A histidine lies near the middle of this site on a bacterial DUF4145 domain-containing protein, its polar ring set among methionine, leucine and phenylalanine side chains on a helical surface bordered by charged residues.

The target sequence is: MTPFETILNGIESASAHENAVIGAIAMLGWGERILENWNGARGEKPTKSKREGFRLLALHRQGAKGDPSFNACRETCRELVYHHNLILDEPTHVASLERLRMAKMVAKHLCLFVQGKIEEDRLGDFCCSSRPVRTHTRKEDR

The starting design, a 66-residue minibinder, is: MSAFDELLRLIKKRDPEAVIEFLRENFGDSESLKDLEFLLRRHKNFPSKELEKFAKMIWEFLRESR

A model of the two together, with the target as the first chain:
């Protein structure tokens, strides 16, 4: 769906936001793009549902229930929500920008984890350029 | 001088406490390091292919903090 390089660039550029609230919303959005890629790589249509008020947590649960399971990032996903909520609850807090820097670290961790797991589980290459048309089924030797 | 290379070596050993201690020696016992400890403890299951990028993001985060 969204290339991981695009997601990483989006996460990195969030520090240019006018305030931490806009950045926190962006981090949650990038987290959703990461998990859409996982579910899509497994052949699932990414859910539109919310869990505990967050689509991110519903996307994670969808991945965690699948085969192969994506349960390993449960705490990381919840930490992203935690930092998002912390920033939104106290938008003028003196530490808001440092909280955003930490939210970016959590989002980057999730991105690299998911990208690497997709490649390890051989669910597909999200980072590779287009390749010549294969002569066999889409499930192939490369 | 290859402090980053030592960080990467320790991260590849998947020993988060050794990584935390090395970072404390190099950056001090800062609030930034304390905030990172939960991520560092989760790298035990991190994909091997991405460990260098993980090490770089940790290094850069701590350098930017001070």
């Amino acid at each position: 769906m969204t290339p991981f390089e695009t997601i990483l660039n989006g996460i990195e550029s969030a520090s240019a936001h006018e305030n931490a609230v806009i950045g926190a919303i962006a981090m949650l959005g990038w987290g959703e793009r990461i998990l859409e890629n996982w579910n899509g790589a497994r052949g699932e249509k990414p859910t539109k549902s919310k869990r505990e008020g967050f689509r991110l947590l519903a996307l994670h649960r969808q991945g965690a229930k699948g085969d192969p399971s994506f349960n390993a990032c449960r705490e990381t996903c919840r930490e992203l929500v935690y930092h998002h909520n912390l920033i939104l609850d106290e938008p003028t807090h003196v530490a808001s920008l440092e909280r955003l820097r930490m939210a970016k670290m959590v989002a980057k961790h999730l991105c690299l984890f998911v990208q690497g797991k997709i490649e390890e589980d051989r669910l597909g290459d999200f980072c590779c350029s287009s390749r010549p048309v294969r002569t066999h089924t889409r499930k192939e030797d490369r | 001088m290859s402090a980053f290379d030592e960080l990467l070596r320790l991260i590849k050993k998947r020993d988060p406490e050794a990584v935390i201690e090395f970072l404390r020696e190099n950056f001090g016992d800062s609030e930034s390091l304390k905030d990172l400890e939960f991520l560092l403890r989760r790298h035990k299951n991190f994909p091997s292919k991405e460990l260098e990028k993980f090490a770089k993001m940790i290094w850069e985060f701590l350098r930017e903090s001070r």

The binder meets this histidine, target His109, with its third and fourth helices and the loop between them. All structures and changes in binding described here are computed, not measured. Each trial alters the best design so far, called the reference.

## Trial 1: positions 38 and 65

The binder receives histidine in place of Phe38, which rests against target Glu79, Met102 and Val106, and glutamine in place of Ser65, which hydrogen-bonds to target Arg101. Bearing these replacements, it is predicted to bind about as strongly, and the reference stands. His38 only grazes Glu79, while Gln65 lies against Arg101 and hydrogen-bonds to target Glu98. New polar contacts may offset the lost packing.

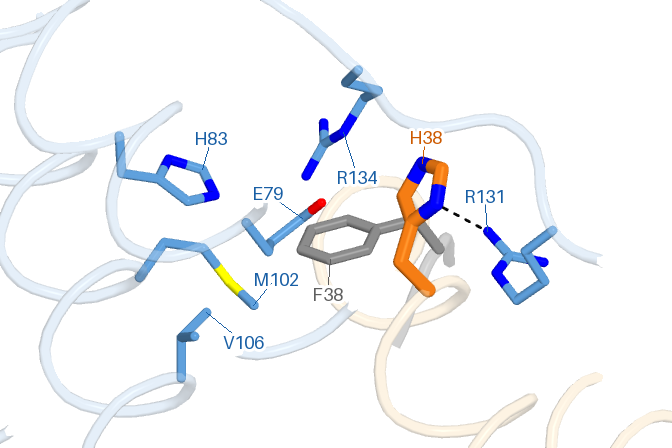
Histidine in place of Phe38 near target Glu79, Met102 and Val106, with the old side chain gray, the new one orange and target residues blue. Throughout, dashed lines are the polar contacts of just the one model drawn; the discussion ignores those that don't recur across predictions.

## Trial 2: positions 46 and 50

Leucine goes in place of both Phe46, a loop residue touching target His109, Leu112 and Phe113, and Glu50, which lies against Leu112 near target Glu119. This leaves the predicted hold far looser than that of the reference. Leu46 misses Leu112, and binder Pro47 loses target Phe113 and Lys117, suggesting that the loop is less well seated.

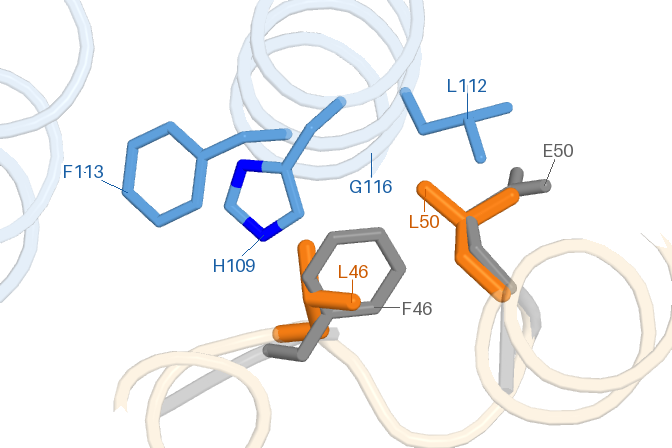
Leucine in place of Phe46 and Glu50 near target His109, Leu112 and Phe113, with the old binder laid onto the new pose.

## Trial 3: positions 38 and 49

Valine stands in place of Phe38, and tyrosine in place of Lys49, which skims target Glu119. The variant is expected to associate far less readily. Val38 keeps only target Glu79, while Tyr49 meets target Gly116, Glu119 and Glu120. Since His38 sheds similar packing without evident cost, the contacts do not explain the decline.

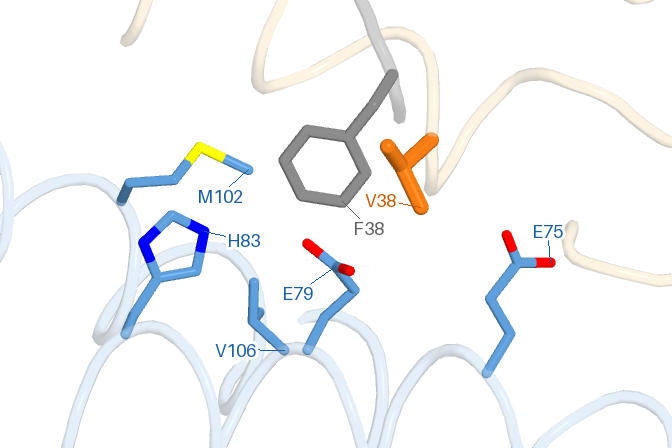
Valine in place of Phe38 near target Glu79, Met102 and Val106.

## Trial 4: positions 46 and 64

This trial puts valine in place of the loop's Phe46 and tyrosine in place of Glu64, the salt-bridge partner of target Arg101. So altered, the binder is predicted to bind far less strongly. No reliable pose emerges, though reduced loop packing and the loss of a charge pair are both plausible causes.

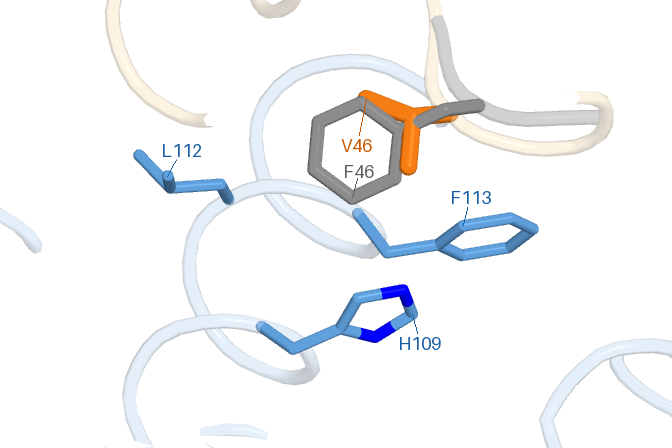
Valine in place of Phe46, laid onto the reference pose near target His109, Leu112 and Phe113.

## Trial 5: positions 42 and 61

Aspartate goes in place of Arg42, which pairs with target Glu75, and isoleucine in place of Phe61, which covers target Arg101, Met102 and Met105. The pair leaves the computed hold far looser, and the binder's placement uncertain. Aspartate may be repelled by Glu75, and isoleucine may fill the ring's space poorly.

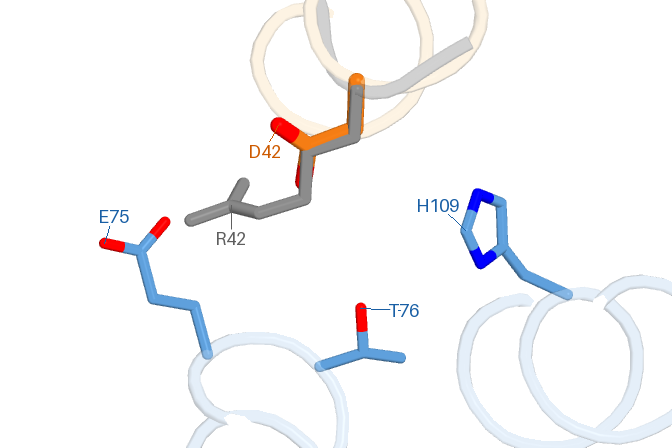
Aspartate in place of Arg42, laid onto the reference pose near target Glu75 and Thr76.

## Trial 6: positions 35 and 54

The binder takes asparagine in place of Asp35, which touches target Met102 close to Glu98, and tyrosine in place of Phe54, which rests on target His109. This variant is predicted to associate more readily and becomes the reference. Asn35 keeps its packing without setting a negative charge beside Glu98, and Tyr54 adds a hydrogen bond to His109. Either change could account for the gain.

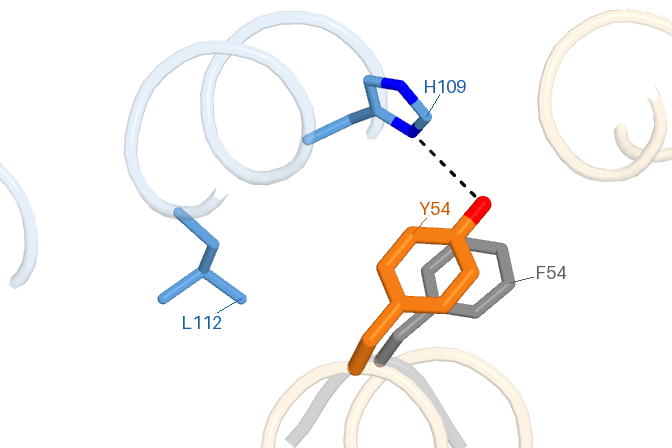
Tyrosine in place of Phe54 near target His109 and Leu112.

## Trial 7: positions 39, 45 and 61

Valine goes in place of Leu39, which contacts target Met105, Val106 and His109, serine in place of the lightly engaged Asn45, and tyrosine in place of Phe61. Bearing all three, the binder is modelled as binding far less strongly. Tyr61 preserves the contacts of phenylalanine, whereas Val39 reaches only His109. The shorter side chain may leave a gap, although a cost from the added hydroxyl cannot be excluded.

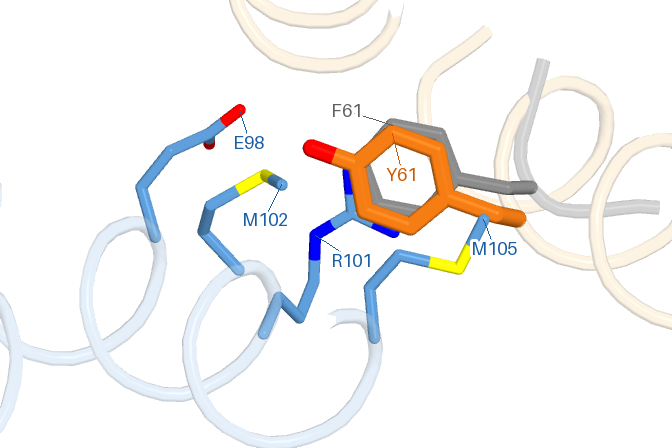
Tyrosine in place of Phe61 near target Arg101, Met102 and Met105.

## Trial 8: positions 35, 46 and 61

Tyrosine stands in place of both Asn35, beside target Met102, and the loop's Phe46, with methionine in place of Phe61. These replacements leave the predicted hold far looser. With no dependable pose and three packing positions altered together, the cause remains open.

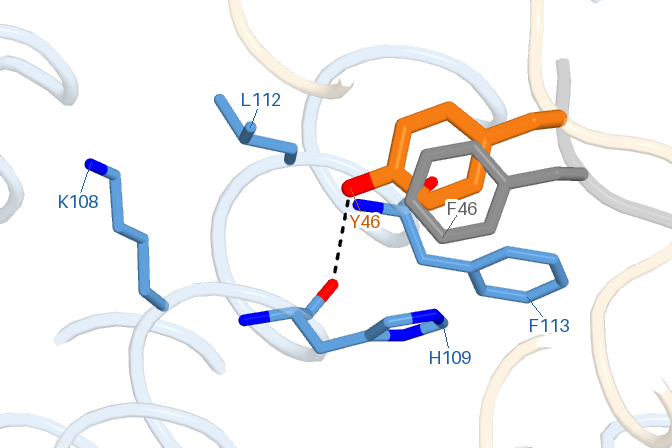
Tyrosine in place of Phe46 near target His109, Leu112 and Phe113.

## Trial 9: positions 32 and 61

Glutamate goes in place of Ser32, which hydrogen-bonds to target Arg101, and arginine in place of Phe61. The variant is expected to associate far less readily, and its position is unresolved. Arg61 would bring a positive charge to the target's methionines and Arg101, probably a poor match for both.

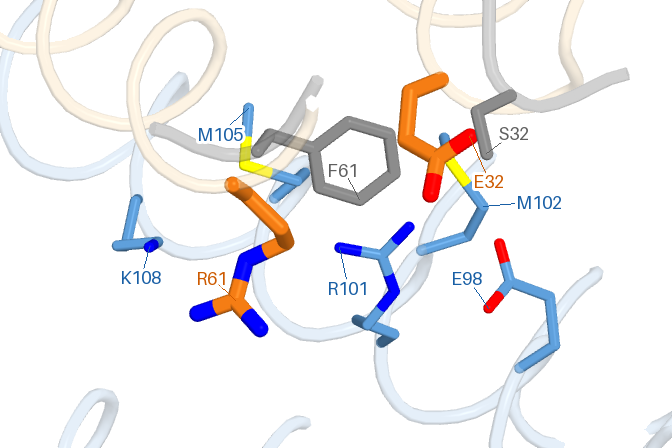
Glutamate in place of Ser32 and arginine in place of Phe61, laid onto the reference pose near target Glu98, Arg101 and Met105.

## Trial 10: positions 39 and 42

Valine in place of Leu39 now accompanies glutamate in place of Arg42, which lies against target Glu75. With these replacements, the binder is predicted to bind less strongly. Val39 leaves target Met105 and His109 for Thr76 and Glu79, and Glu42 hydrogen-bonds to Thr76 and the backbone of Glu75. The rearranged contacts apparently fail to make up for leucine's central packing or arginine's charge.

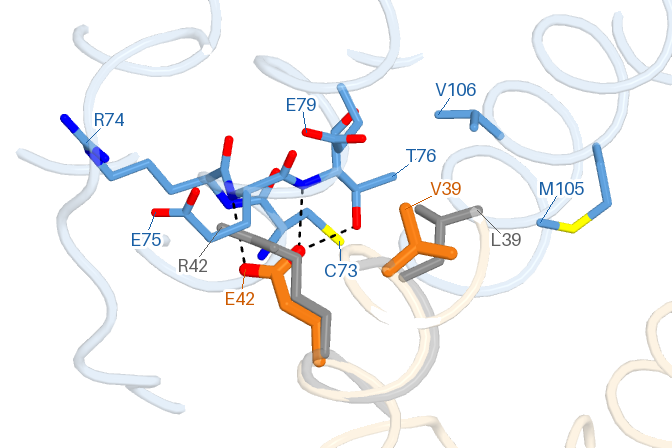
Valine in place of Leu39 and glutamate in place of Arg42 near target Glu75, Thr76 and Glu79, with the old binder laid onto the new pose.

## Trial 11: positions 21, 57 and 63

Isoleucine goes in place of Met57, which touches target Met105, Lys108 and His109. Away from the interface, alanine stands in place of Glu21 and glutamine in place of Arg63. Together they leave the computed hold tighter, and all three enter the reference. Ile57 retains Met105 and Lys108, and binder Ile58 now reaches Met105. Packing around that methionine may improve, but the outlying replacements could also contribute.

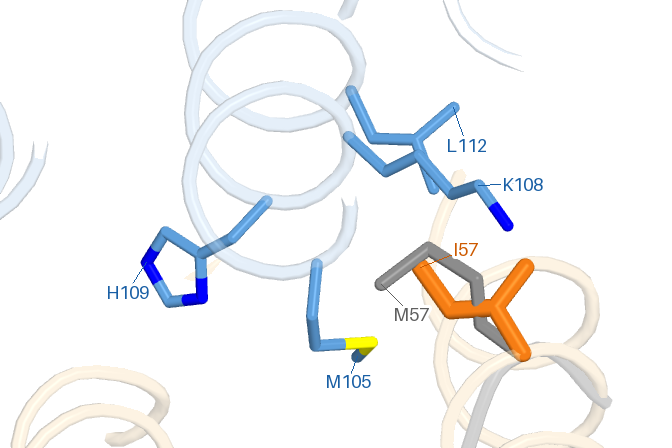
Isoleucine in place of Met57 near target Met105, Lys108 and His109.

## Trial 12: positions 48 and 61

The binder takes tyrosine in place of Ser48, which brushes target Glu120, and asparagine in place of Phe61. It is predicted to associate far less readily, with no trustworthy pose. A small polar amide probably covers the target's methionines poorly, and tyrosine may crowd the start of the fourth helix.

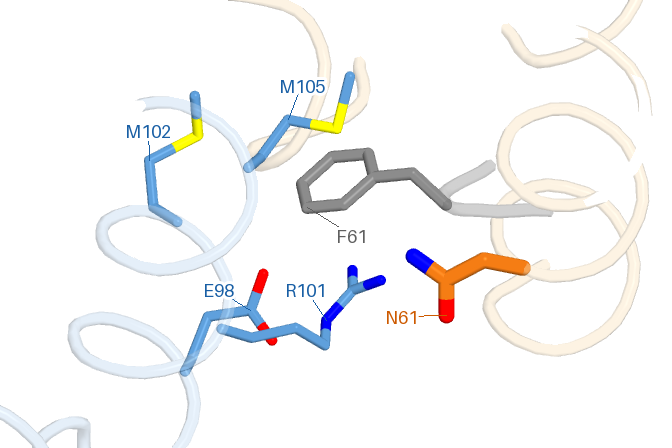
Asparagine in place of Phe61, laid onto the reference pose near target Arg101, Met102 and Met105.

## Trial 13: positions 47 and 48

Aspartate goes in place of Pro47, which nestles against target Phe113, Gly116 and Lys117, and leucine in place of Ser48. Bearing both, the binder is expected to bind far less strongly. It cannot be placed with confidence, but losing proline plausibly costs the loop both rigidity and nonpolar contact.

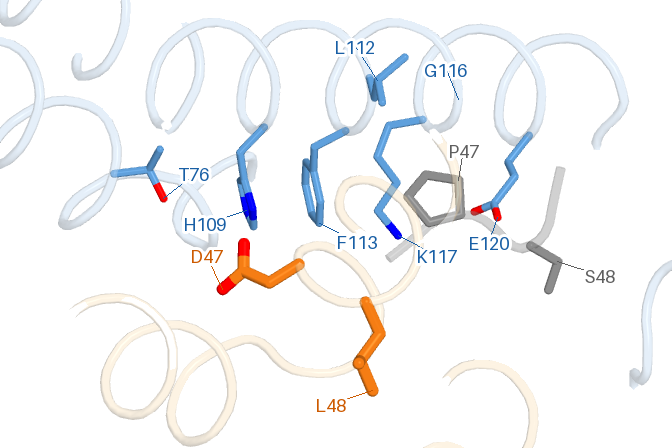
Aspartate in place of Pro47 and leucine in place of Ser48, laid onto the reference pose near target Phe113, Lys117 and Glu120.

## Trial 14: positions 45 and 57

Aspartate stands in place of Asn45, which skims target Phe113 and Lys117, and alanine in place of Ile57, which meets target Met105 and Lys108. The pair leaves the predicted hold about as it was and is not retained. Ala57 keeps only Met105, while binder Tyr54 gains that methionine and Asp45 settles against Phe113, perhaps in compensation.

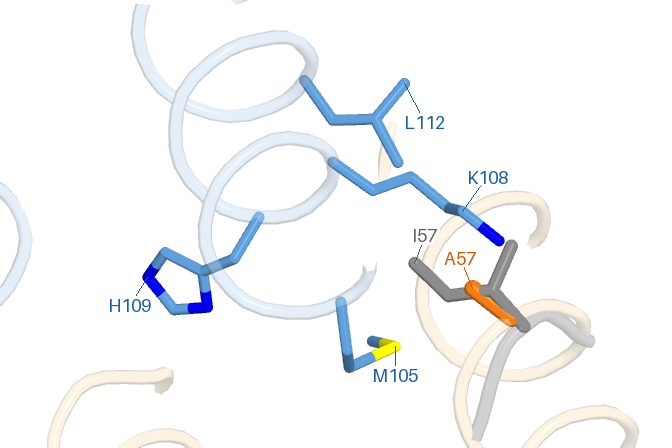
Alanine in place of Ile57 near target Met105 and Lys108.

## Trial 15: positions 50 and 58

Lysine goes in place of Glu50, which touches target Leu112 near Glu119, and valine in place of Ile58, which contacts target Met105. The variant is computed to associate more readily and becomes the reference. Lys50 forms a salt bridge with Glu119, which binder Lys49 relinquishes, and hydrogen-bonds to target Gln115. Val58 simply keeps Met105, so turning repulsion into attraction at position 50 is the likelier explanation.

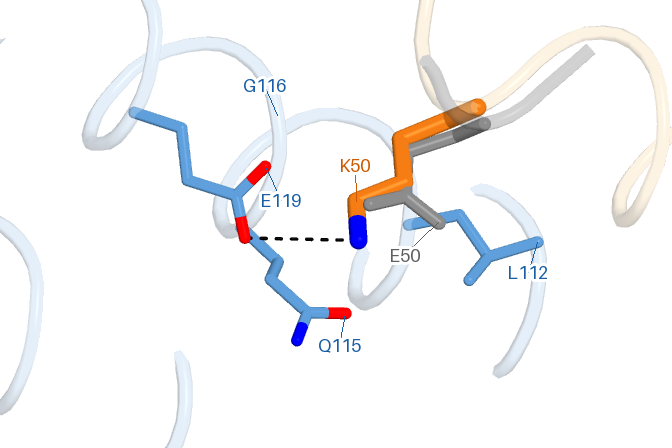
Lysine in place of Glu50 near target Leu112, Gln115 and Glu119.

## Trial 16: positions 45 and 48

Aspartate in place of Asn45 is paired with alanine in place of Ser48, which now makes a backbone hydrogen bond with target Glu120. Carrying these, the binder is predicted to bind with similar strength, and the reference stays. Asp45 touches target Ala72 and Ala48 only grazes Glu120, so the lost bond seems either minor or compensated.

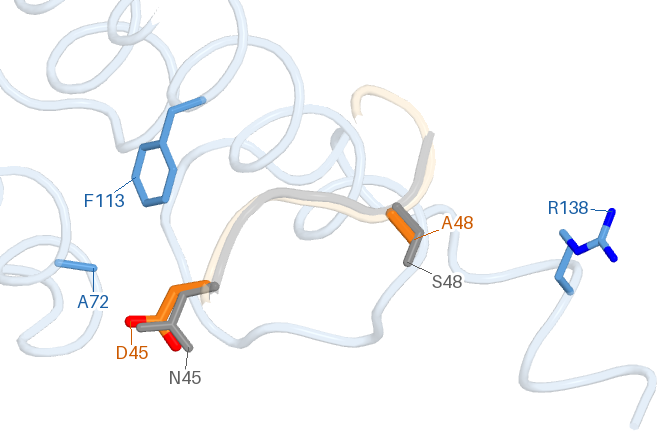
Aspartate in place of Asn45 and alanine in place of Ser48, with target Ala72, Phe113 and Arg138.

## Trial 17: positions 45 and 62

Aspartate in place of Asn45 comes with methionine in place of Leu62, which has no lasting target contact. They leave the modelled hold essentially unchanged and are not adopted. Asp45 scarcely reaches target Phe113 and Met62 stays clear, consistent with peripheral roles for both.

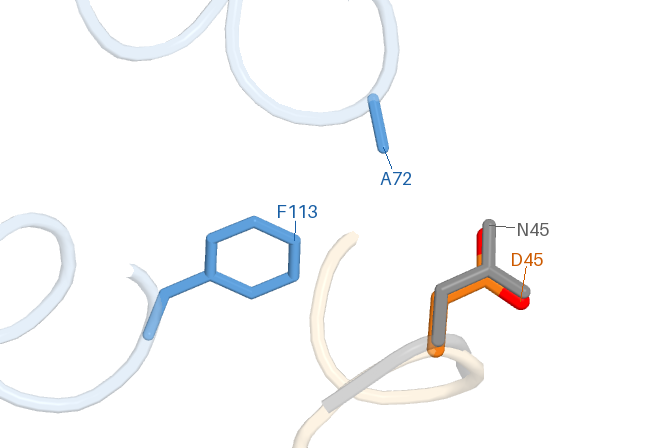
Aspartate in place of Asn45 near target Ala72 and Phe113.

## Trial 18: positions 50 and 53

Leucine goes in place of Lys50, the partner of target Gln115 and Glu119, and glutamine in place of Lys53, which lies along target Leu112. The variant is expected to associate less readily. Both positions keep their packing, but leucine forms neither the hydrogen bond nor the salt bridge, which points to the charged tip of Lys50 as useful.

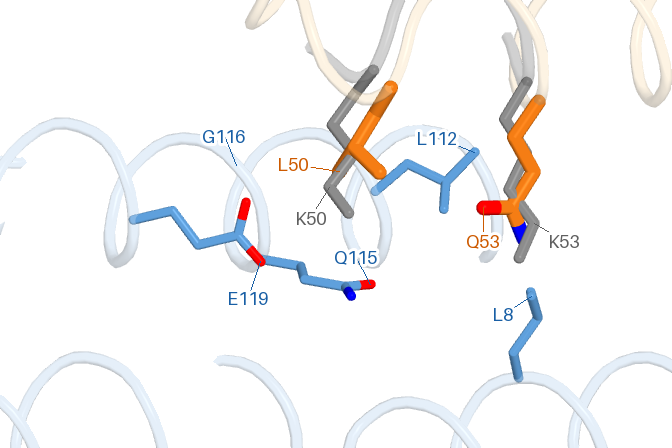
Leucine in place of Lys50 and glutamine in place of Lys53 near target Leu112, Gln115 and Glu119.

## Trial 19: positions 6 and 48

Glutamine stands in place of Glu6, outside the interface, and alanine in place of Ser48, beside target Glu120. Bearing these, the binder is predicted to bind about as strongly, and the reference is kept. The backbone hydrogen bond to Glu120 again disappears, suggesting that it contributes little.

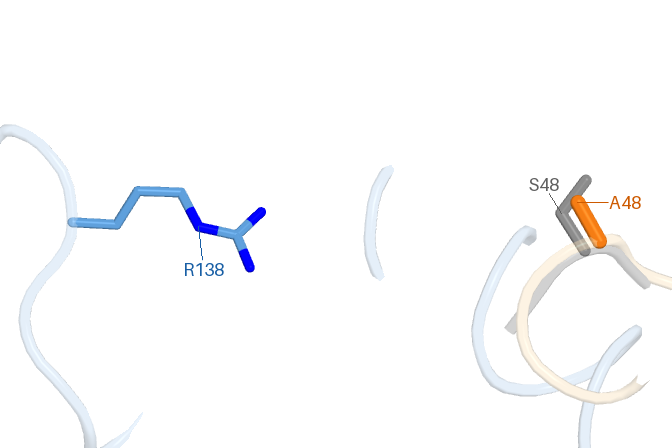
Alanine in place of Ser48, with target Arg138.

## The resulting design

The best design overall comes from trial 15: MSAFDELLRLIKKRDPEAVIAFLRENFGDSESLKNLEFLLRRHKNFPSKKLEKYAKIVWEFLQESR

It differs from the start by Ala21, Asn35, Lys50, Tyr54, Ile57, Val58 and Gln63. Its predicted binding is far better, and its interface is modelled with confidence.

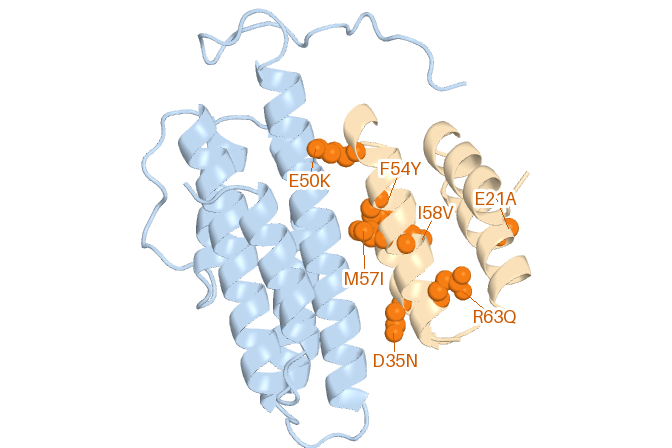
The final complex, with the target pale blue, the binder pale orange and side chains that differ from the start as orange spheres.

## What the target asks of a binder

The predictions favor a nonpolar core, with binder Phe61 and Leu39 over target Met102 and Met105, Phe46 against target His109, Leu112 and Phe113, and Pro47 alongside. Every variant altering one of these four fares worse, although each also carries other replacements. Around this core they favor matched polar groups: tyrosine at 54 to hydrogen-bond with His109, a neutral amide at 35 near target Glu98, and lysine at 50 for target Gln115 and Glu119. Aliphatic side chains suit binder positions 57 and 58, while 45 tolerates aspartate and 48 alanine.

The same predictions argue against acidic side chains facing the target's glutamates from positions 35, 42 and 50, against shortening Leu39, and against exchanging Phe46 or Phe61, even for tyrosine. More tentatively, they favor keeping position 48 small and preserving the salt bridge between binder Glu64 and target Arg101.